# Shaping a helical minibinder against a DUF6922 protein

The starting design was a 78-residue minibinder that laid two helices against its target, a DUF6922 domain-containing protein from Bacteroidota. Every structure and binding outcome here was computed, and none was measured.

Target sequence: MSSYFNFIDTKALDKKIRSGEFPFSQKLFWDTAVEKIDLKKNQRYIIERVLTRGFLEDFYMLLQIYTTTEIKEALLKSKELDPKTINFCSNYFNIPKQEMHASSFYN

Starting design: QSRMERLEEEVAELLERYAKVAKKLEGVEFQGAMSIVVPIEKAGKDADLKEKYVEELRELVEAYEKRLAKVEAAEEGQ

The predicted pose of the binder on its target:
């Protein structure tokens, strides 16, 4: 994992994952009760919100909870990404921008 | 100390400062700093390119610290 995460309390975050507590900042999900969010069923929704608006701790948690394959699949299919998020994800996950569906709205 | 080692030490320092300001300042999303850090890591041995992005990261962190100082000053001036 990149040294970028050395400046957050990753031990506390790892404990939170094991506890079954909702792992992400609740303010990212203003449009629903977090009790209704299923990490597996709603994974694209979560991945989109975290990558677009999340904090560093949320990004760390995303990488712990989902596989690279699951994250990439959501990025390819998502229509909810803005150009800034597309650029970041393309660089971080090594995905050509043209493979992300959302990129067609900005070319 | 080599140029590359100096740049890497500055990145670590800037990320520590960013983490501190991000805990205190509303609306600091992870993408801001990470959009600069990823290119720094991908620059590899290209010190000129890495330094350009390090300068961008420095400017970002300083801007957030300045904004935090204004917020904290306003709260104390009540």
């Amino acid at each position: 994992m990149s040294s970028y995460f050395n400046f957050i309390d990753t031990k506390a975050l790892d404990k939170k994952i094991r506890s079954g507590e909702f792992p992400f900042s609740q303010k990212l999900f203003w449009d629903t009760a977090v009790e209704k969010i299923d990490l597996k069923k709603n994974q694209r929704y979560i991945i989109e919100r975290v990558l677009t608006r999340g904090f560093l701790e949320d990004f760390y948690m995303l990488l712990q909870i989902y596989t690279t394959t699951e994250i990439k699949e959501a990025l390819l299919k998502s229509k909810e990404l803005d150009p800034k998020t597309i650029n970041f994800c393309s660089n971080y996950f090594n995905i050509p921008k043209q493979e992300m569906h959302a990129s067609s709205f900005y070319n | 100390q080599s140029r590359m080692e100096r740049l890497e030490e500055e990145v670590a320092e800037l990320l520590e400062r960013y983490a501190k300001v991000a805990k205190k300042l509303e609306g600091v999303e992870f993408q801001g700093a990470m959009s600069i850090v990823v290119p720094i890591e991908k620059a590899g041995k290209d010190a000129d390119l890495k330094e350009k992005y390090v300068e961008e990261l420095r400017e970002l962190v300083e801007a957030y610290e300045k904004r935090l100082a204004k917020v904290e000053a306003a709260e104390e001036g009540q």

On the binder's first helix, Leu15, Glu16 and Ala19 gathered around the target's Phe7. In the following loop, binder Glu29 rested against target Arg53. The second helix set Phe30 and Met34 into a hydrophobic patch that included the target's Phe59 and Phe88, while binder Gln31, Glu41 and Lys42 supplied hydrogen bonds.

## The two helices

The first mutant combined Leu15Val and Glu41Arg. Leu15 had lain against the target's Tyr4 and Phe7, and Glu41 had hydrogen-bonded to its Ser2. The mutant was predicted to bind about as tightly as the starting design, which was kept. Val15 reached only Phe7, and Arg41 traded the hydrogen bond for contact with Tyr4. Gains elsewhere, including a salt bridge from binder Glu29 to target Lys84, may have offset the losses.

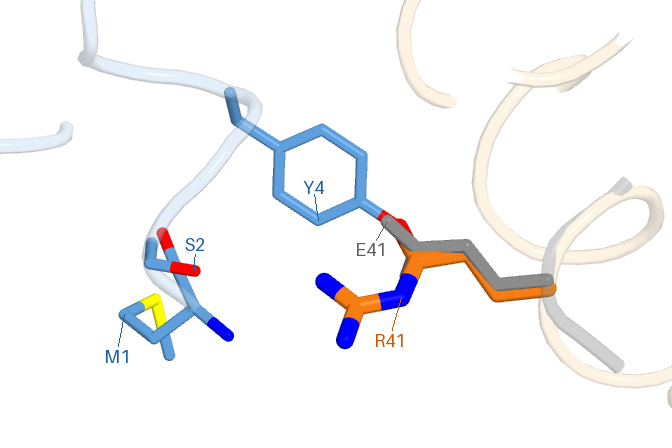
Glu41Arg beside target Met1, Ser2 and Tyr4, with the old side chain gray, the new one orange and the target's residues blue. These views use one predicted model apiece and draw its polar contacts as dashes; some don't hold up in repeat predictions, and the text doesn't count them.

Next came Phe30Val with Met34Val. Phe30 had nestled among the target's Leu51, Gly54, Phe55, Leu56, Phe59 and Phe88, its backbone hydrogen-bonded to that of Gly54. Met34 had touched target Tyr4, Phe59, Phe88 and Tyr92. Binding was expected to fall far below that of the starting design. The mutant could not be placed reliably, perhaps because two short valines left much of the patch unfilled.

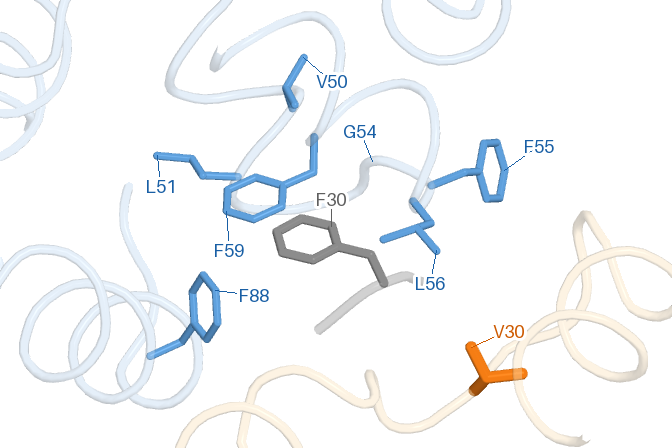
Phe30Val, laid onto the earlier design's pose, among target Val50, Leu51, Gly54, Phe55, Leu56, Phe59 and Phe88.

Phe30Tyr added a hydroxyl to the ring in that patch, while Glu41Leu replaced the binder's partner for target Ser2. With both in the sequence, predicted affinity was far lower, and no dependable pose emerged. Burying a hydroxyl without a hydrogen-bonding partner is costly and could explain this, although Leu41 may have contributed.

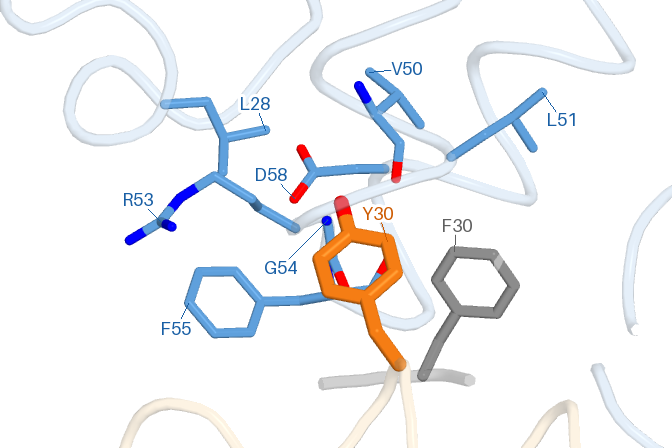
Phe30Tyr, laid onto the earlier design's pose, near target Val50, Leu51, Arg53, Gly54 and Phe55.

## The loop and the second helix

Glu29Tyr changed only the loop residue that leaned on target Arg53. The prediction was a far better binder. Tyr29 lay against Arg53 and also hydrogen-bonded to it. Binder Ala22 and Lys23 now met target Phe55, and binder Gln31 gained a hydrogen bond to the backbone of target Thr52, though binder Lys42 lost its bond to target Asn94. The glutamate had formed no salt bridge with Arg53, so a neutral, polar side chain may have sat there more comfortably and helped its neighbours settle. This became the best design so far.

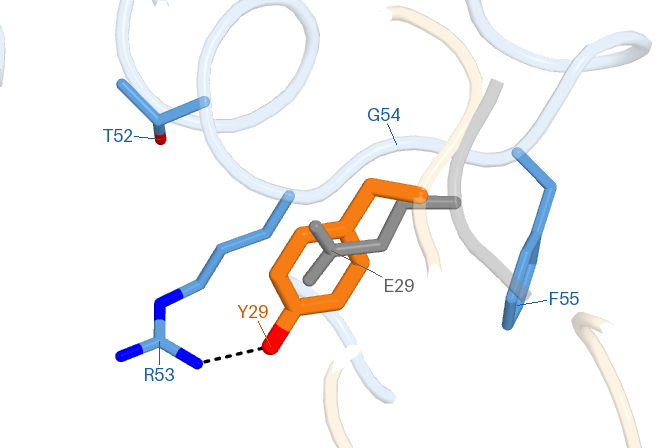
Glu29Tyr beside target Thr52, Arg53, Gly54 and Phe55.

On that background, Phe30Trp enlarged the ring in the hydrophobic patch, and Ser35Ile replaced a serine that only grazed target Phe88. Modelled engagement of the target waned sharply, leaving no trustworthy arrangement of the two chains. Crowding was a plausible cause, but either larger side chain could have produced it.

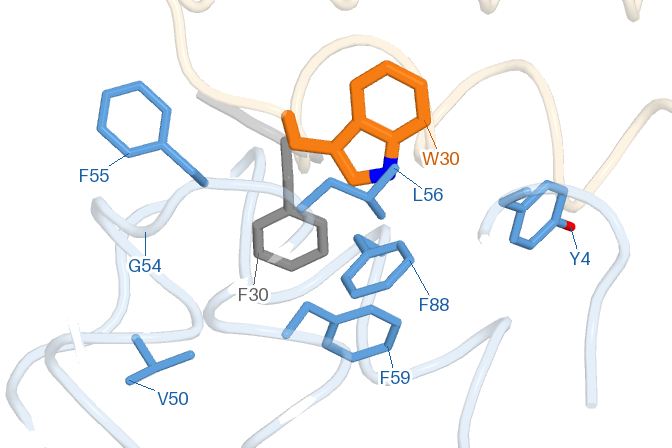
Phe30Trp among target Tyr4, Val50, Gly54, Phe55, Leu56, Phe59 and Phe88.

Another mutant paired Val11Tyr with Gln31Leu. Val11 had touched target Tyr4, and Gln31 had hydrogen-bonded to the target's Thr85 and the backbone of its Leu51 and Thr52. The mutant was predicted to bind far more loosely than the best design so far. Leu31 rested against target Lys84, Thr85 and Phe88 without those bonds, and Tyr11 merely brushed target Ser3. Binder Ala22 and Lys23 also left target Phe55, and Lys23 lost a salt bridge to target Glu57. The missing glutamine amide probably mattered, though its effect was not isolated.

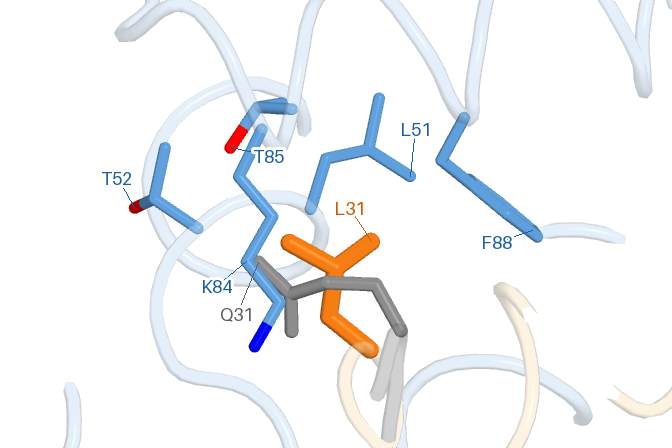
Gln31Leu beside target Leu51, Thr52, Lys84, Thr85 and Phe88.

Tyr29Glu and Lys42Leu followed. Tyr29 had been hydrogen-bonded to target Arg53, while Lys42 by now scarcely reached target Asn91. Binding was expected to decrease steeply, and the binder found no convincing position. Undoing the tyrosine likely accounted for part of this. The starting design had docked with Glu29, however, so Leu42 may have added to the loss.

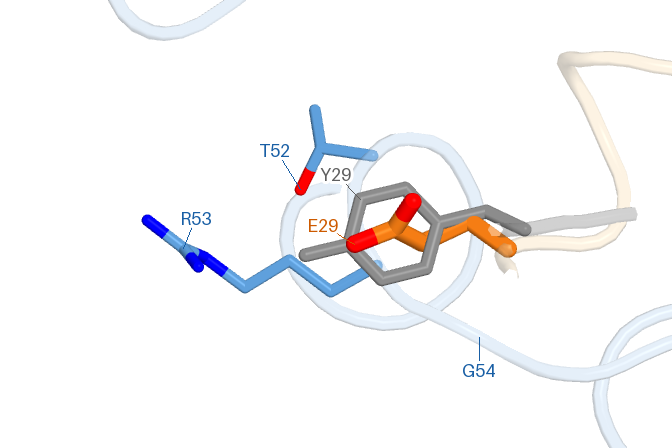
Tyr29Glu beside target Thr52, Arg53 and Gly54.

Met34Trp came with Ile40Met. In the best design so far, Met34 touched target Leu56, Phe59 and Phe88, and Ile40 only skimmed target Tyr4. With these replacements, computed affinity was lower. Yet Trp34 kept the methionine's partners and added target Tyr4, Phe5 and Tyr92, while Met40 settled against Tyr4. The contacts did not explain the decline.

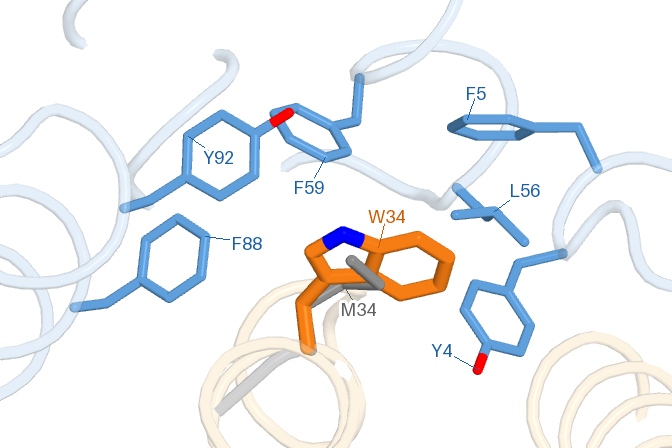
Met34Trp among target Tyr4, Phe5, Leu56, Phe59, Phe88 and Tyr92.

Met34Ile changed that same patch-facing methionine on its own. The result was a worse predicted binder. Ile34 touched target Tyr4, Leu56, Phe88 and Tyr92 but no longer reached Phe59. Methionine's flexible, unbranched chain may have fitted this space in a way that neither a branched isoleucine nor a rigid tryptophan ring could.

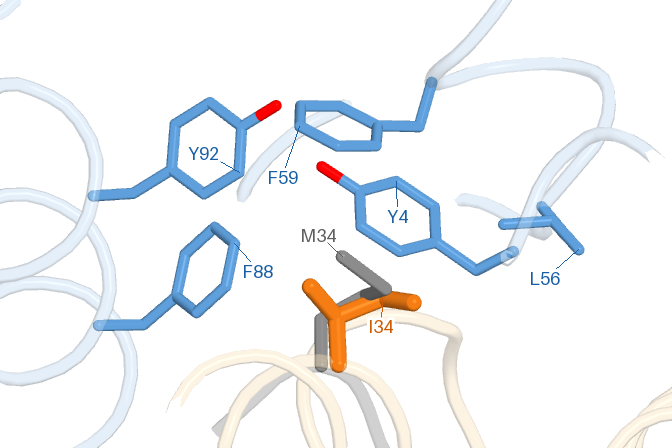
Met34Ile among target Tyr4, Leu56, Phe59, Phe88 and Tyr92.

Back in the loop, Tyr29Leu replaced the residue that both lay against target Arg53 and hydrogen-bonded to it. Predicted engagement weakened. Leu29 kept the contact but not the bond. The link from binder Gln31 to target Thr52 also disappeared, as did the salt bridge from binder Lys23 to target Glu57. Hydrophobic bulk alone apparently did not reproduce what tyrosine offered.

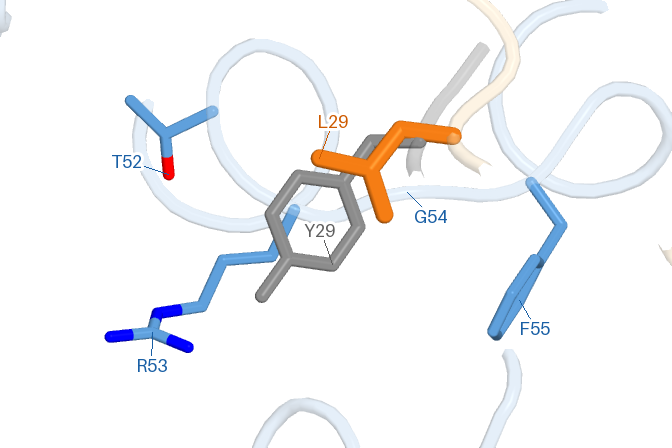
Tyr29Leu beside target Thr52, Arg53, Gly54 and Phe55.

## In and around the hydrophobic patch

Val11Leu lengthened a side chain touching target Tyr4, and Phe30Arg exchanged the ring in the patch for a positive charge. This mutant was predicted to hold the target far more loosely, and its placement was uncertain. A charge among leucines and phenylalanines seemed the likelier problem, although the two replacements were not separated.

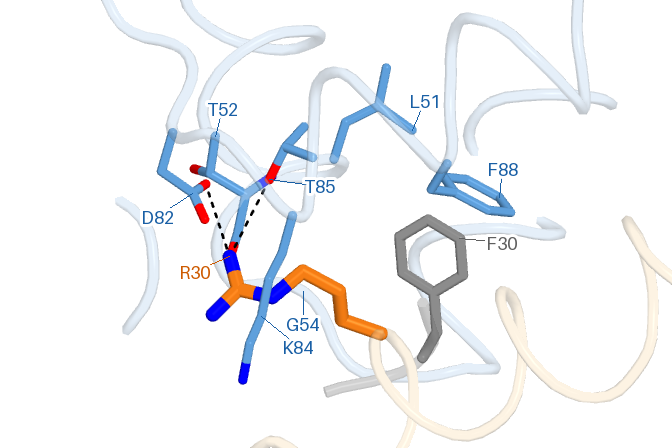
Phe30Arg with target Leu51, Thr52, Gly54, Asp82, Lys84, Thr85 and Phe88.

Ser35Trp, made alone, replaced the serine at the edge of target Phe88. Binding was expected to drop far below that of the best design so far, and no credible complex formed. The serine's faint contact had not necessarily meant spare room. Together with the earlier mutant carrying Ile35, this suggested that bulk here obstructed the helix's approach.

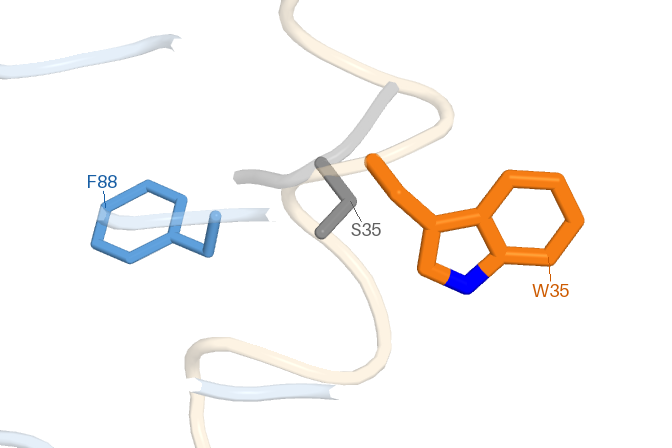
Ser35Trp beside target Phe88.

Ala19Phe was then combined with Phe30Ile. Ala19 had touched target Phe7, while Phe30 had spanned the patch. With both in place, modelled affinity was far lower. Ile30 preserved the backbone hydrogen bond to target Gly54 but lost the target's Leu51 and Phe88. Phe19 reached target Phe7 and Leu56, while binder Ala22 and Lys23 came away from target Phe55. An underfilled patch, a displaced first helix or both could have been responsible.

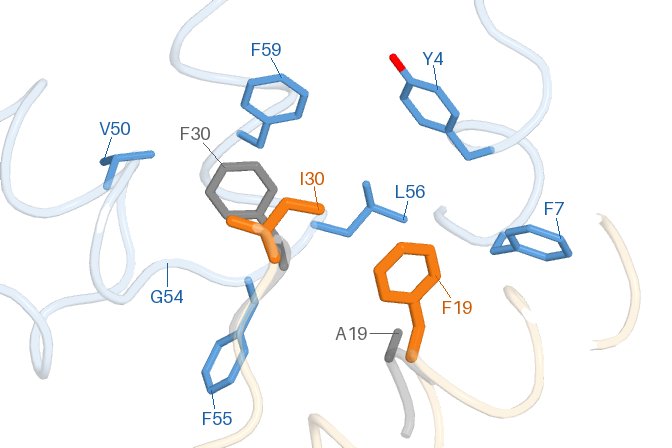
Phe30Ile and Ala19Phe with target Tyr4, Phe7, Val50, Gly54, Phe55, Leu56 and Phe59.

## Along the first helix and into the second

Ala12Asn and Glu16Lys both faced the target's N-terminal stretch, where Ala12 had lightly brushed Tyr4 and Phe7, and Glu16 had rested on Phe7. Together they gave a better predicted binder. Asn12 made only glancing contact with target Ser3, Tyr4, Asn6 and Phe7, and Lys16 stayed on Phe7. Binder Glu41 gained a hydrogen bond to target Ser2. These small changes did not clearly explain the gain, and both replacements were carried forward.

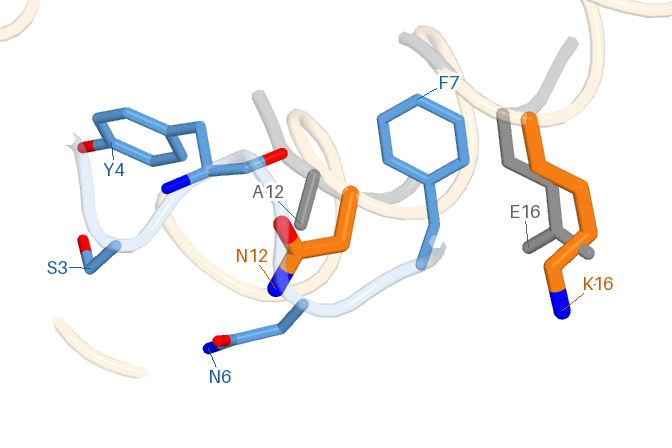
Ala12Asn and Glu16Lys beside target Ser3, Tyr4, Asn6 and Phe7.

That design then received Ala19Glu and Tyr29Ser. In it, Ala19 had only just reached target Phe7, Leu56 and Glu57, and Tyr29 had touched target Arg53 without the earlier hydrogen bond. Computed engagement intensified, making this the best design so far.

Glu19 lay against target Phe7, Phe55 and Leu56 and hydrogen-bonded to the backbone of Leu56 and Glu57. Backbone NH groups are good partners for a carboxylate, which may have outweighed repulsion from the nearby Glu57 side chain. Ser29 still touched Arg53 and, like tyrosine, was neutral and polar. Whether it helped or was merely tolerated remained unclear.

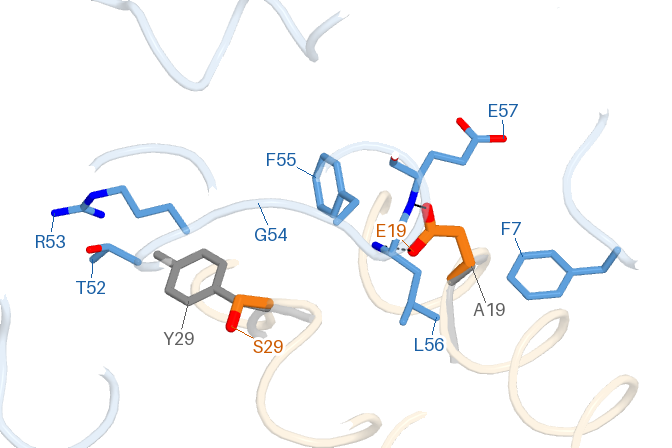
Ala19Glu and Tyr29Ser with target Phe7, Thr52, Arg53, Gly54, Phe55, Leu56 and Glu57.

Phe30Val and Gln31Tyr altered two neighbours on that design. Phe30 had filled the patch, and Gln31 had hydrogen-bonded to the target's Thr85 and Leu51 backbone. The mutant was predicted to bind far more loosely. Its pose shifted, leaving Val30 touching only target Phe55. Tyr31 moved against target Val50, Leu51, Phe59 and Phe88 and bonded to the Val50 backbone, while binder Glu8 and Val11 lost contact with target Tyr4. The tyrosine seemed to occupy part of the vacated space at the expense of the first helix's grip.

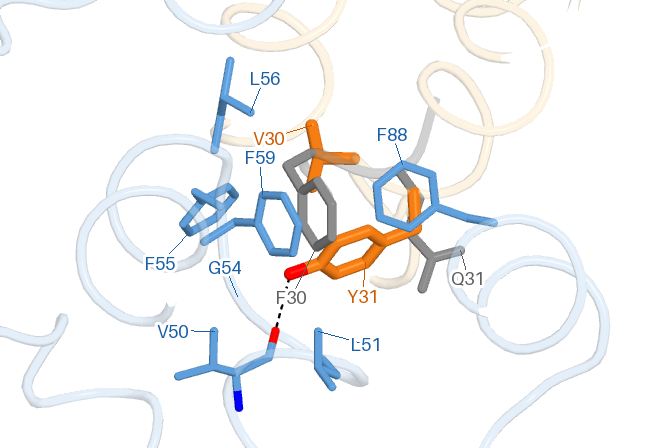
Gln31Tyr and Phe30Val among target Val50, Leu51, Gly54, Phe55, Leu56, Phe59 and Phe88.

## The whole interface

The best design overall differed from the start by Ala12Asn, Glu16Lys, Ala19Glu and Glu29Ser. It was predicted to bind far better than the starting design, and its interface was modelled with confidence.

Final design: QSRMERLEEEVNELLKRYEKVAKKLEGVSFQGAMSIVVPIEKAGKDADLKEKYVEELRELVEAYEKRLAKVEAAEEGQ

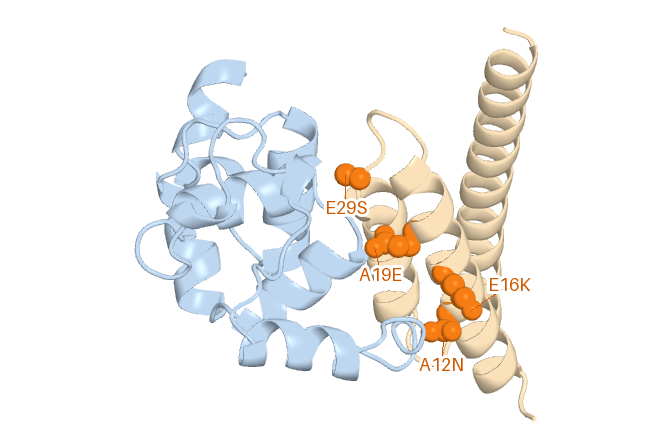
The final complex, with the target pale blue, the binder pale orange and the side chains that differ from the start as orange spheres.

The predictions favored a binder anchored by Phe30 in the target's hydrophobic patch, with flexible Met34 beside it and Gln31 hydrogen-bonding at the rim. Every mutant that replaced Phe30 or Gln31 fared far worse, although each carried a second replacement. At binder position 29, neutral, polar tyrosine outperformed glutamate and leucine, and serine served in the company of Glu19.

On the first helix, the favored design covered the target's Tyr4 and Phe7 with Leu15, supported by Val11 and the Asn12 and Lys16 pair, and offered Glu19 to the backbone of target Leu56 and Glu57. The predictions argued against shrinking, enlarging or adding polarity to the binder's side chain at position 30, giving up the amide at 31, putting isoleucine or tryptophan at 34, and adding bulk at 35.